Q: A loop tyrosine stands out in a lysine-rich patch of 2-C-methyl-D-erythritol 4-phosphate cytidylyltransferase (IspD) from Wigglesworthia glossinidia brevipalpis. How should I read an antibody Fv's results against this target?

Target: MINHPEIIVIFPAAGIGKRMGYKYPKQYIKIKNKTILEHSISLFIDKIYVKKILIAINKKDYWFNKLSILKNKKINIVIGGKSRTESVISALKFVSKVDWVLVHDAVRPCLHKNDLNKLLKVINISPFGAILAAPIYDTVKKSYGNFISHTIKRNKLWRALTPQLFNLKILINCLKIITSKGEIITDESSALEKCGYKLNLVHGRSDNIKITYPEDLNFANFFINNIKE

Starting Fv: VH: QVQLVQSGAEVKKPGSSVKVSCKASGGTFSDYAMHWVRQAPGQGLEWIGYIIPIFGTAEYNQKFKDKATITADESTNTAYMELSSLRSEDTAVYYCAREGYESEDYLFDYWGQGTLVTVSS VL: DIQMTQSPSTLSASVGDRVTITCSASSSISDMHWYQQKPGKAPKLLIYAASSLESGVPARFSGSGSGTEFTLTISSLQPDDFATYYCQQYNSYPYTFGQGTKVEVK

A: Every structure is modelled, and every binding outcome is predicted from the modelled interface, not measured. H: and L: mark the binder's heavy and light chains, each numbered sequentially; target residues have no prefix.

Q: What comes of round 1, H:Ser103 to Phe with H:Asp105 to Gly?

A: The starting design has no reliable placement, so neither original residue has assignable contacts. The variant is predicted to bind worse and is dropped. Its placement is also uncertain, leaving the result unexplained.

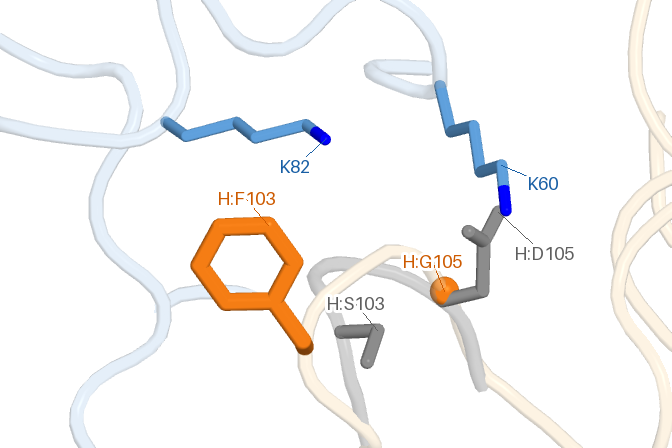
H:Ser103 to Phe and H:Asp105 to Gly near Lys60 and Lys82, with the old binder overlaid on the new pose (old side chains gray, new orange, target blue). Here and below, any dashes link polar atoms that lie close in one sampled model; the text follows the consensus of the predictions, so the two can differ.

Q: And H:Asp105 to Gly with L:Asn91 to Tyr?

A: Again there are no dependable earlier contacts. Predicted binding is about the same, so the starting design stays. Neither new residue touches the target consistently.

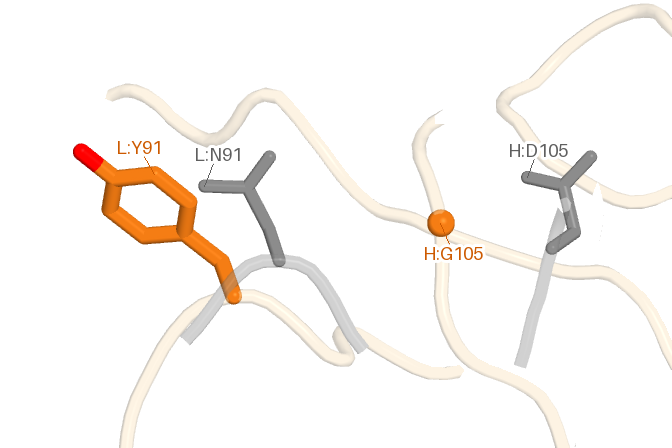
H:Asp105 to Gly and L:Asn91 to Tyr, with no target residue nearby.

Q: Round 3 pairs H:Glu99 to Leu with H:Asp105 to Gly. What happens?

A: Both CDR-H3 positions begin without defined partners. This pair is predicted to bind better and becomes the best design so far. H:Leu99 rests against Ile48, while H:Gly105 makes no lasting contact. Hydrophobic packing may help, but neither mutation is tested alone.

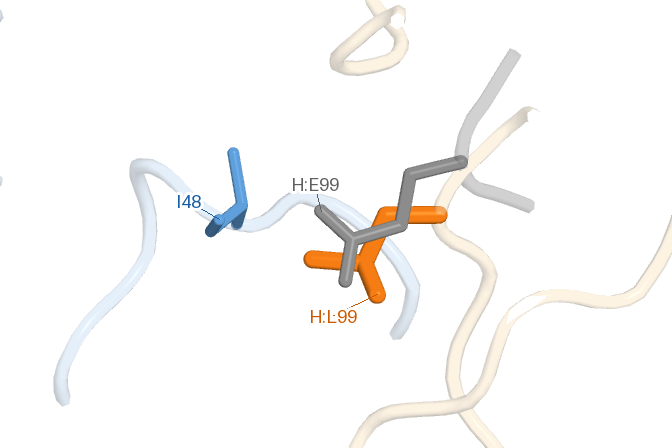
H:Glu99 to Leu beside Ile48.

Q: What about H:Thr57 to Ile with H:Leu99 to Glu?

A: H:Thr57, in CDR-H2, grazes Asn3 and His4, and H:Leu99 meets Ile48. The prediction hardly moves, and neither mutation is kept. H:Ile57 packs against Asn3 and His4, and H:Glu59 gains His4, but H:Ala58 loses its backbone hydrogen bond to Asn3. H:Glu99 still reaches Ile48, so that contact does not require leucine.

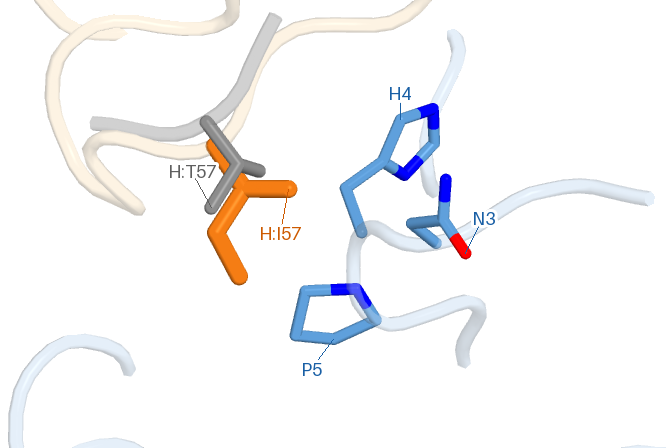
H:Thr57 to Ile beside Asn3, His4 and Pro5.

Q: How do H:Ile54 to Leu and H:Ser103 to Gly fare?

A: H:Ile54, in CDR-H2, lies against Tyr49, Asn117, Leu120 and Lys121; H:Ser103 brushes Asn72 and Lys73. Predicted binding is level, so round 3's design stays. Leucine keeps the same neighbours, and glycine skims Asn72. H:Asp31 gains a salt bridge to Lys113, perhaps offset by lost packing at H:Thr28 and H:Leu99.

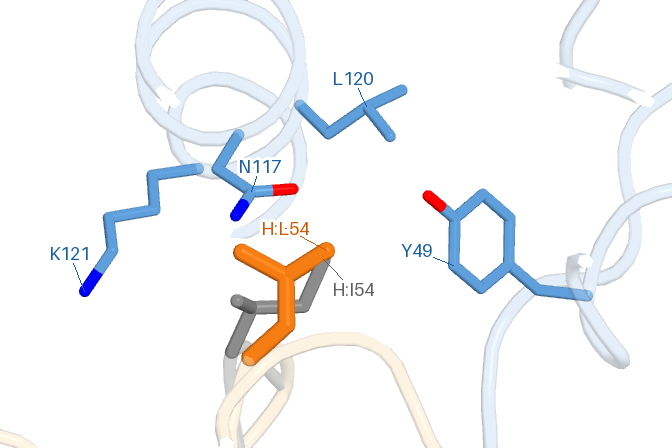
H:Ile54 to Leu among Tyr49, Asn117, Leu120 and Lys121.

Q: And round 6, H:Ser30 to Asn with H:Leu99 to Glu?

A: H:Ser30, in CDR-H1, just reaches Asn117, and H:Leu99 contacts Ile48. No real change is predicted, and both are set aside. H:Asn30 only grazes Tyr49 and Asn117, while glutamate retains Ile48. A new backbone hydrogen bond between H:Asp31 and Ile48 may balance the bond lost between H:Tyr32 and Asp46.

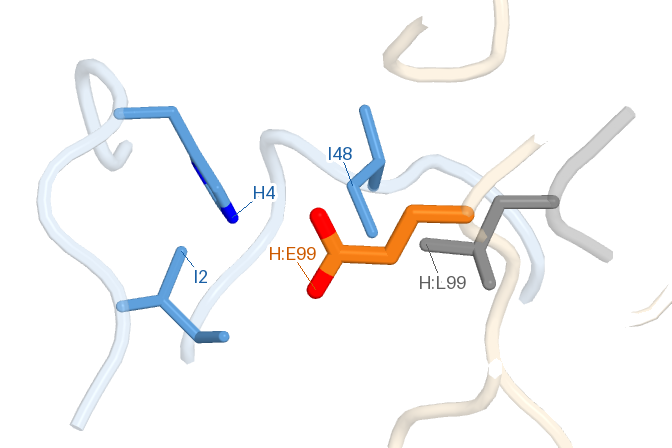
H:Leu99 to Glu near Ile2, His4 and Ile48.

Q: What if H:Leu99 to Glu comes with H:Gly100 to Arg?

A: The leucine touches Ile48; the glycine has no regular partner. Binding is expected to be similar, so nothing carries forward. Glutamate again holds Ile48, and arginine merely brushes Asp46 and Ile48. H:Tyr101 trades its Ile45 packing and Asn72 hydrogen bond for a backbone bond to Asp46, possibly an even exchange.

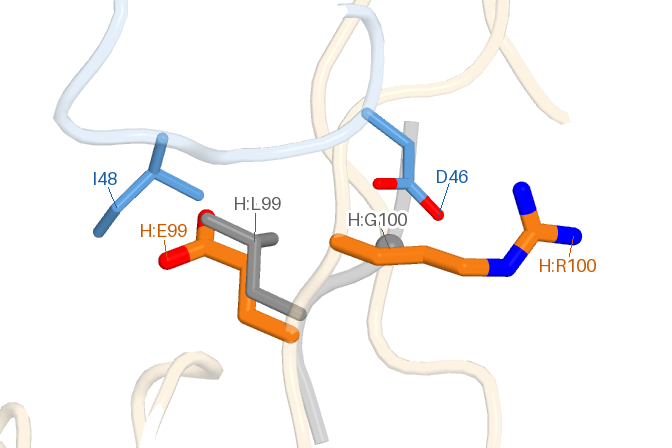
H:Leu99 to Glu and H:Gly100 to Arg near Asp46 and Ile48.

Q: Round 8 combines H:Thr57 to Ile, H:Ser103 to Gly and H:Gly105 to Glu. What follows?

A: Beforehand, H:Thr57 lightly touches Asn3 and His4, H:Ser103 skims Asn72 and Lys73, and H:Gly105 is unengaged. The combination is predicted to bind better, making it the best design so far. H:Glu105 forms a salt bridge with Lys73, H:Ile57 settles against Asn3 and His4, and H:Glu59 hydrogen-bonds to Asn3. H:Gly103 has no stable contact. The charge pair is a plausible cause, since the other mutations appeared in neutral rounds, but it is not isolated.

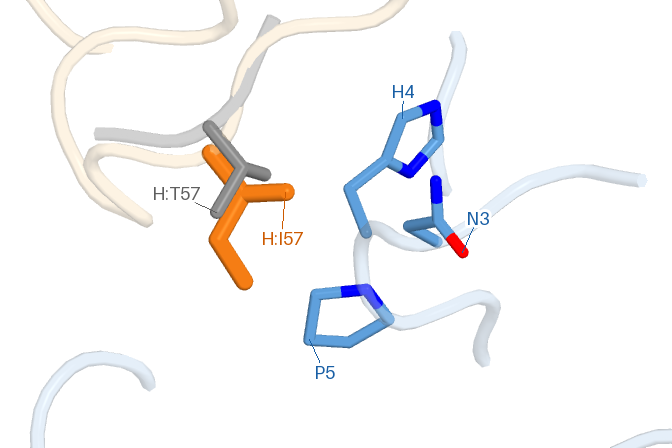
H:Thr57 to Ile near Asn3, His4 and Pro5.

Q: What does H:Glu104 to Ser do alone?

A: This CDR-H3 glutamate leans on Asn72. Predicted binding holds steady, and the mutation is not adopted. Serine hydrogen-bonds to Asn72, apparently a fair substitute for the longer side chain's packing.

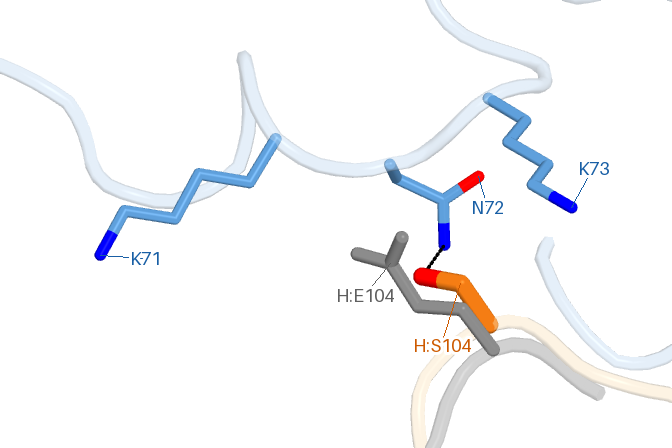
H:Glu104 to Ser beside Lys71, Asn72 and Lys73.

Q: And H:Ile54 to Leu, H:Leu99 to Gln, H:Glu104 to Ser and L:Tyr90 to His together?

A: H:Ile54 contacts Tyr49, Asn117, Leu120 and Lys121, H:Leu99 meets Ile48, and H:Glu104 meets Asn72. L:Tyr90, in CDR-L3, has no consistent target partner. Better binding is predicted, so this round 10 variant becomes the best design so far.

H:Leu54 and H:Gln99 preserve the earlier contacts, and L:His90 remains unengaged. H:Ser104 now packs against Lys73 and hydrogen-bonds to its backbone. Elsewhere, H:Tyr32 bonds to Lys113, H:Tyr50 reaches Ile48, and H:Tyr101 packs against Asn72. This suggests a closer overall fit, with no single mutation earning the credit.

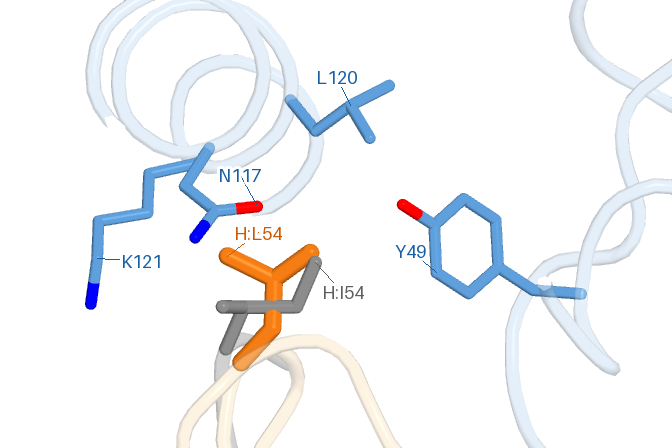
H:Ile54 to Leu beside Tyr49, Asn117, Leu120 and Lys121.

Q: What comes of H:Glu102 to Thr with H:Ser104 to Thr?

A: H:Glu102 has no persistent target contact, whereas H:Ser104 holds Lys73. The pair is predicted to bind worse and is discarded. H:Thr102 finds no partner, and H:Thr104 keeps the packing but loses the backbone bond, perhaps because its methyl group redirects the hydroxyl. The bond from H:Tyr32 to Lys113 also goes.

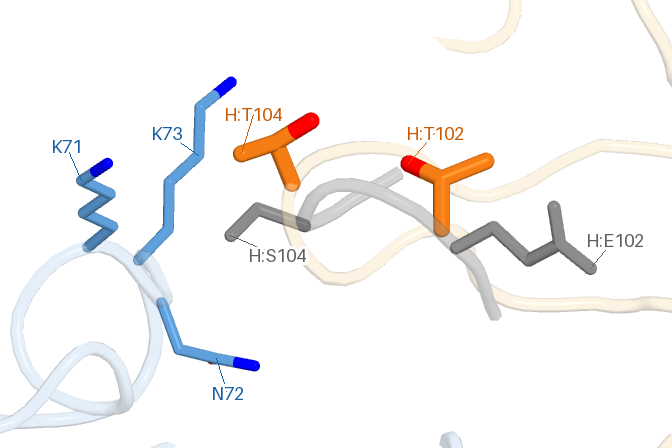
H:Ser104 to Thr and H:Glu102 to Thr, with Lys71, Asn72 and Lys73.

Q: How about H:Glu102 to Thr, H:Leu107 to Ala and L:His90 to Tyr?

A: None of these steadily touches the target. Predicted binding is far worse, so round 10's design stays. The replacements are equally unengaged, yet H:Tyr50 and H:Gln99 lose Ile48, and H:Tyr32 loses its Lys113 bond, although H:Ser104 gains one to Asn72. The mutated residues may support the binding loops from within.

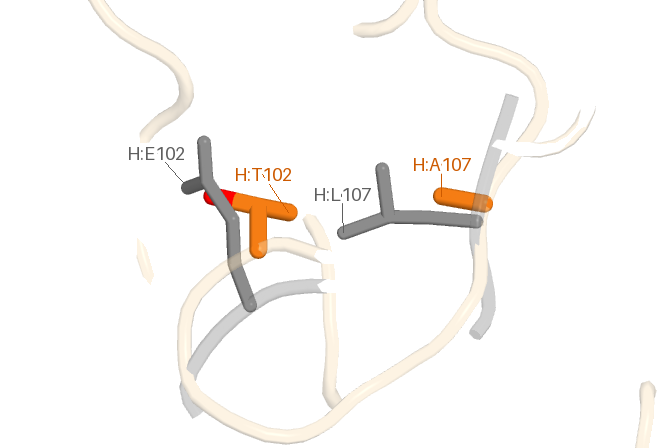
H:Glu102 to Thr and H:Leu107 to Ala, with no target residue nearby.

Q: And H:Glu102 to Thr with H:Leu107 to Tyr?

A: Both start without firm target contacts. This variant is predicted to bind worse and is not kept. Neither replacement engages the target. The H:Gly103 backbone bonds to Asn72, but H:Ser104 and H:Tyr32 lose their respective bonds to Lys73 and Lys113, suggesting shifted loops.

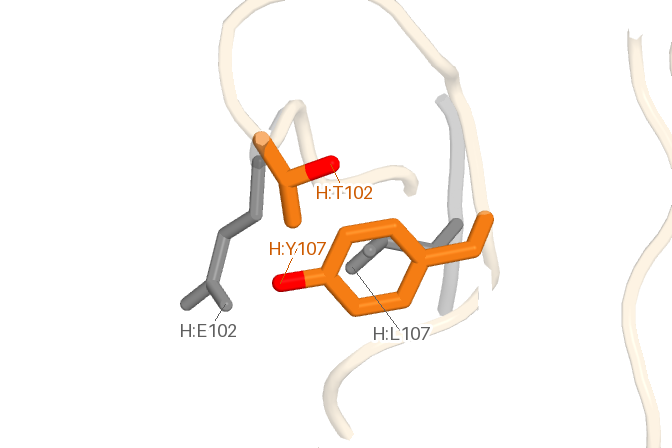
H:Glu102 to Thr and H:Leu107 to Tyr, with no target residue in range.

Q: What about H:Gln99 to Arg with H:Glu102 to Thr?

A: The glutamine rests on Ile48, and the glutamate has no target partner. The prediction is for far worse binding, and both mutations are dropped. Arginine retains Ile48 and threonine stays unengaged, but H:Tyr50 loses Ile48, H:Ile52 loses Tyr49, and H:Tyr32 loses Lys113. A long, positive side chain may disturb the packing on this lysine-rich surface.

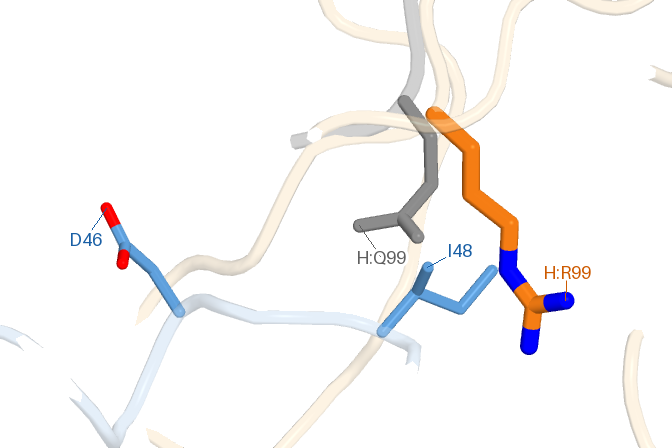
H:Gln99 to Arg near Asp46 and Ile48.

Q: And H:Gly100 to Ser with H:Glu102 to Arg?

A: Neither original residue holds the target. Predicted binding is essentially unchanged, so the best design so far stands. Contacts are unchanged too, suggesting that position 102 does not strictly need a negative charge.

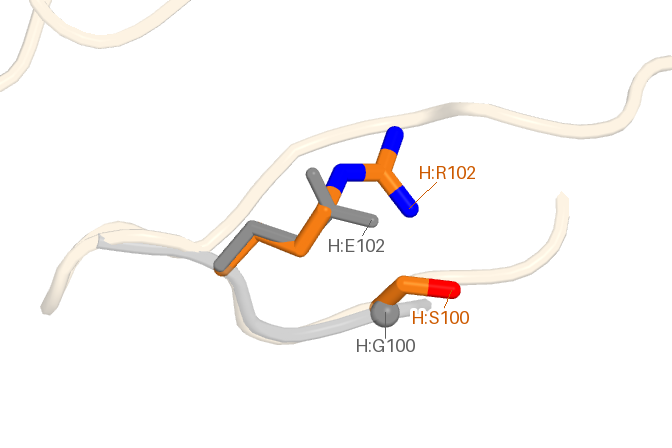
H:Gly100 to Ser and H:Glu102 to Arg, with no target residue nearby.

Q: Which design comes out best overall?

A: Round 10's, which has a confidently modelled interface and is predicted to bind far better than the start. It carries H:Ile54 to Leu, H:Thr57 to Ile, H:Glu99 to Gln, H:Ser103 to Gly, H:Glu104 to Ser, H:Asp105 to Glu and L:Tyr90 to His.

Final Fv: VH: QVQLVQSGAEVKKPGSSVKVSCKASGGTFSDYAMHWVRQAPGQGLEWIGYIIPLFGIAEYNQKFKDKATITADESTNTAYMELSSLRSEDTAVYYCARQGYEGSEYLFDYWGQGTLVTVSS VL: DIQMTQSPSTLSASVGDRVTITCSASSSISDMHWYQQKPGKAPKLLIYAASSLESGVPARFSGSGSGTEFTLTISSLQPDDFATYYCQQHNSYPYTFGQGTKVEVK

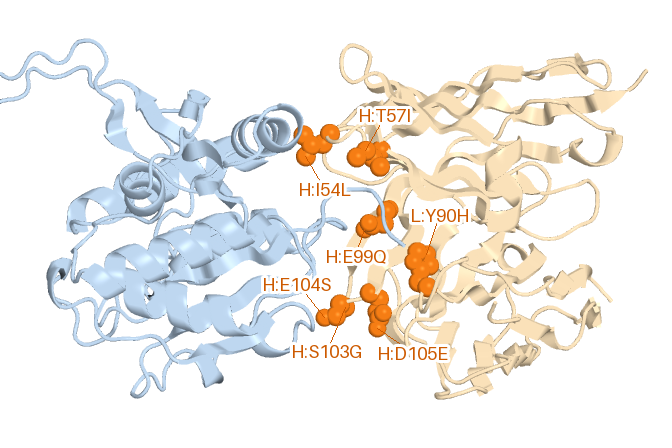
The final complex, with the target pale blue, the binder pale orange and side chains differing from the start as orange spheres.

Q: What does this target want from a binder?

A: The predictions favor aromatic and aliphatic packing around His4, Ile48 and Tyr49, supplied by H:Tyr50, H:Ile52, H:Leu54, H:Phe55, H:Ile57 and H:Tyr106. Around that core, acids meet lysines: H:Asp31 with Lys47, H:Glu74 with Lys121 and H:Glu105 with Lys73. Hydrogen bonds link H:Glu59 to Asn3 and His4, H:Tyr32 to Asp46 and Lys113, H:Tyr101 to Asn72, and the small H:Ser104 to the Lys73 backbone.

At heavy-chain position 99, glutamine, leucine and glutamate all appear tolerated. The predictions favor avoiding H:Arg99, H:Thr102 and H:Thr104, and keeping H:Leu107. Those warnings are entangled, because every variant behind them contains H:Thr102, which is never tested alone.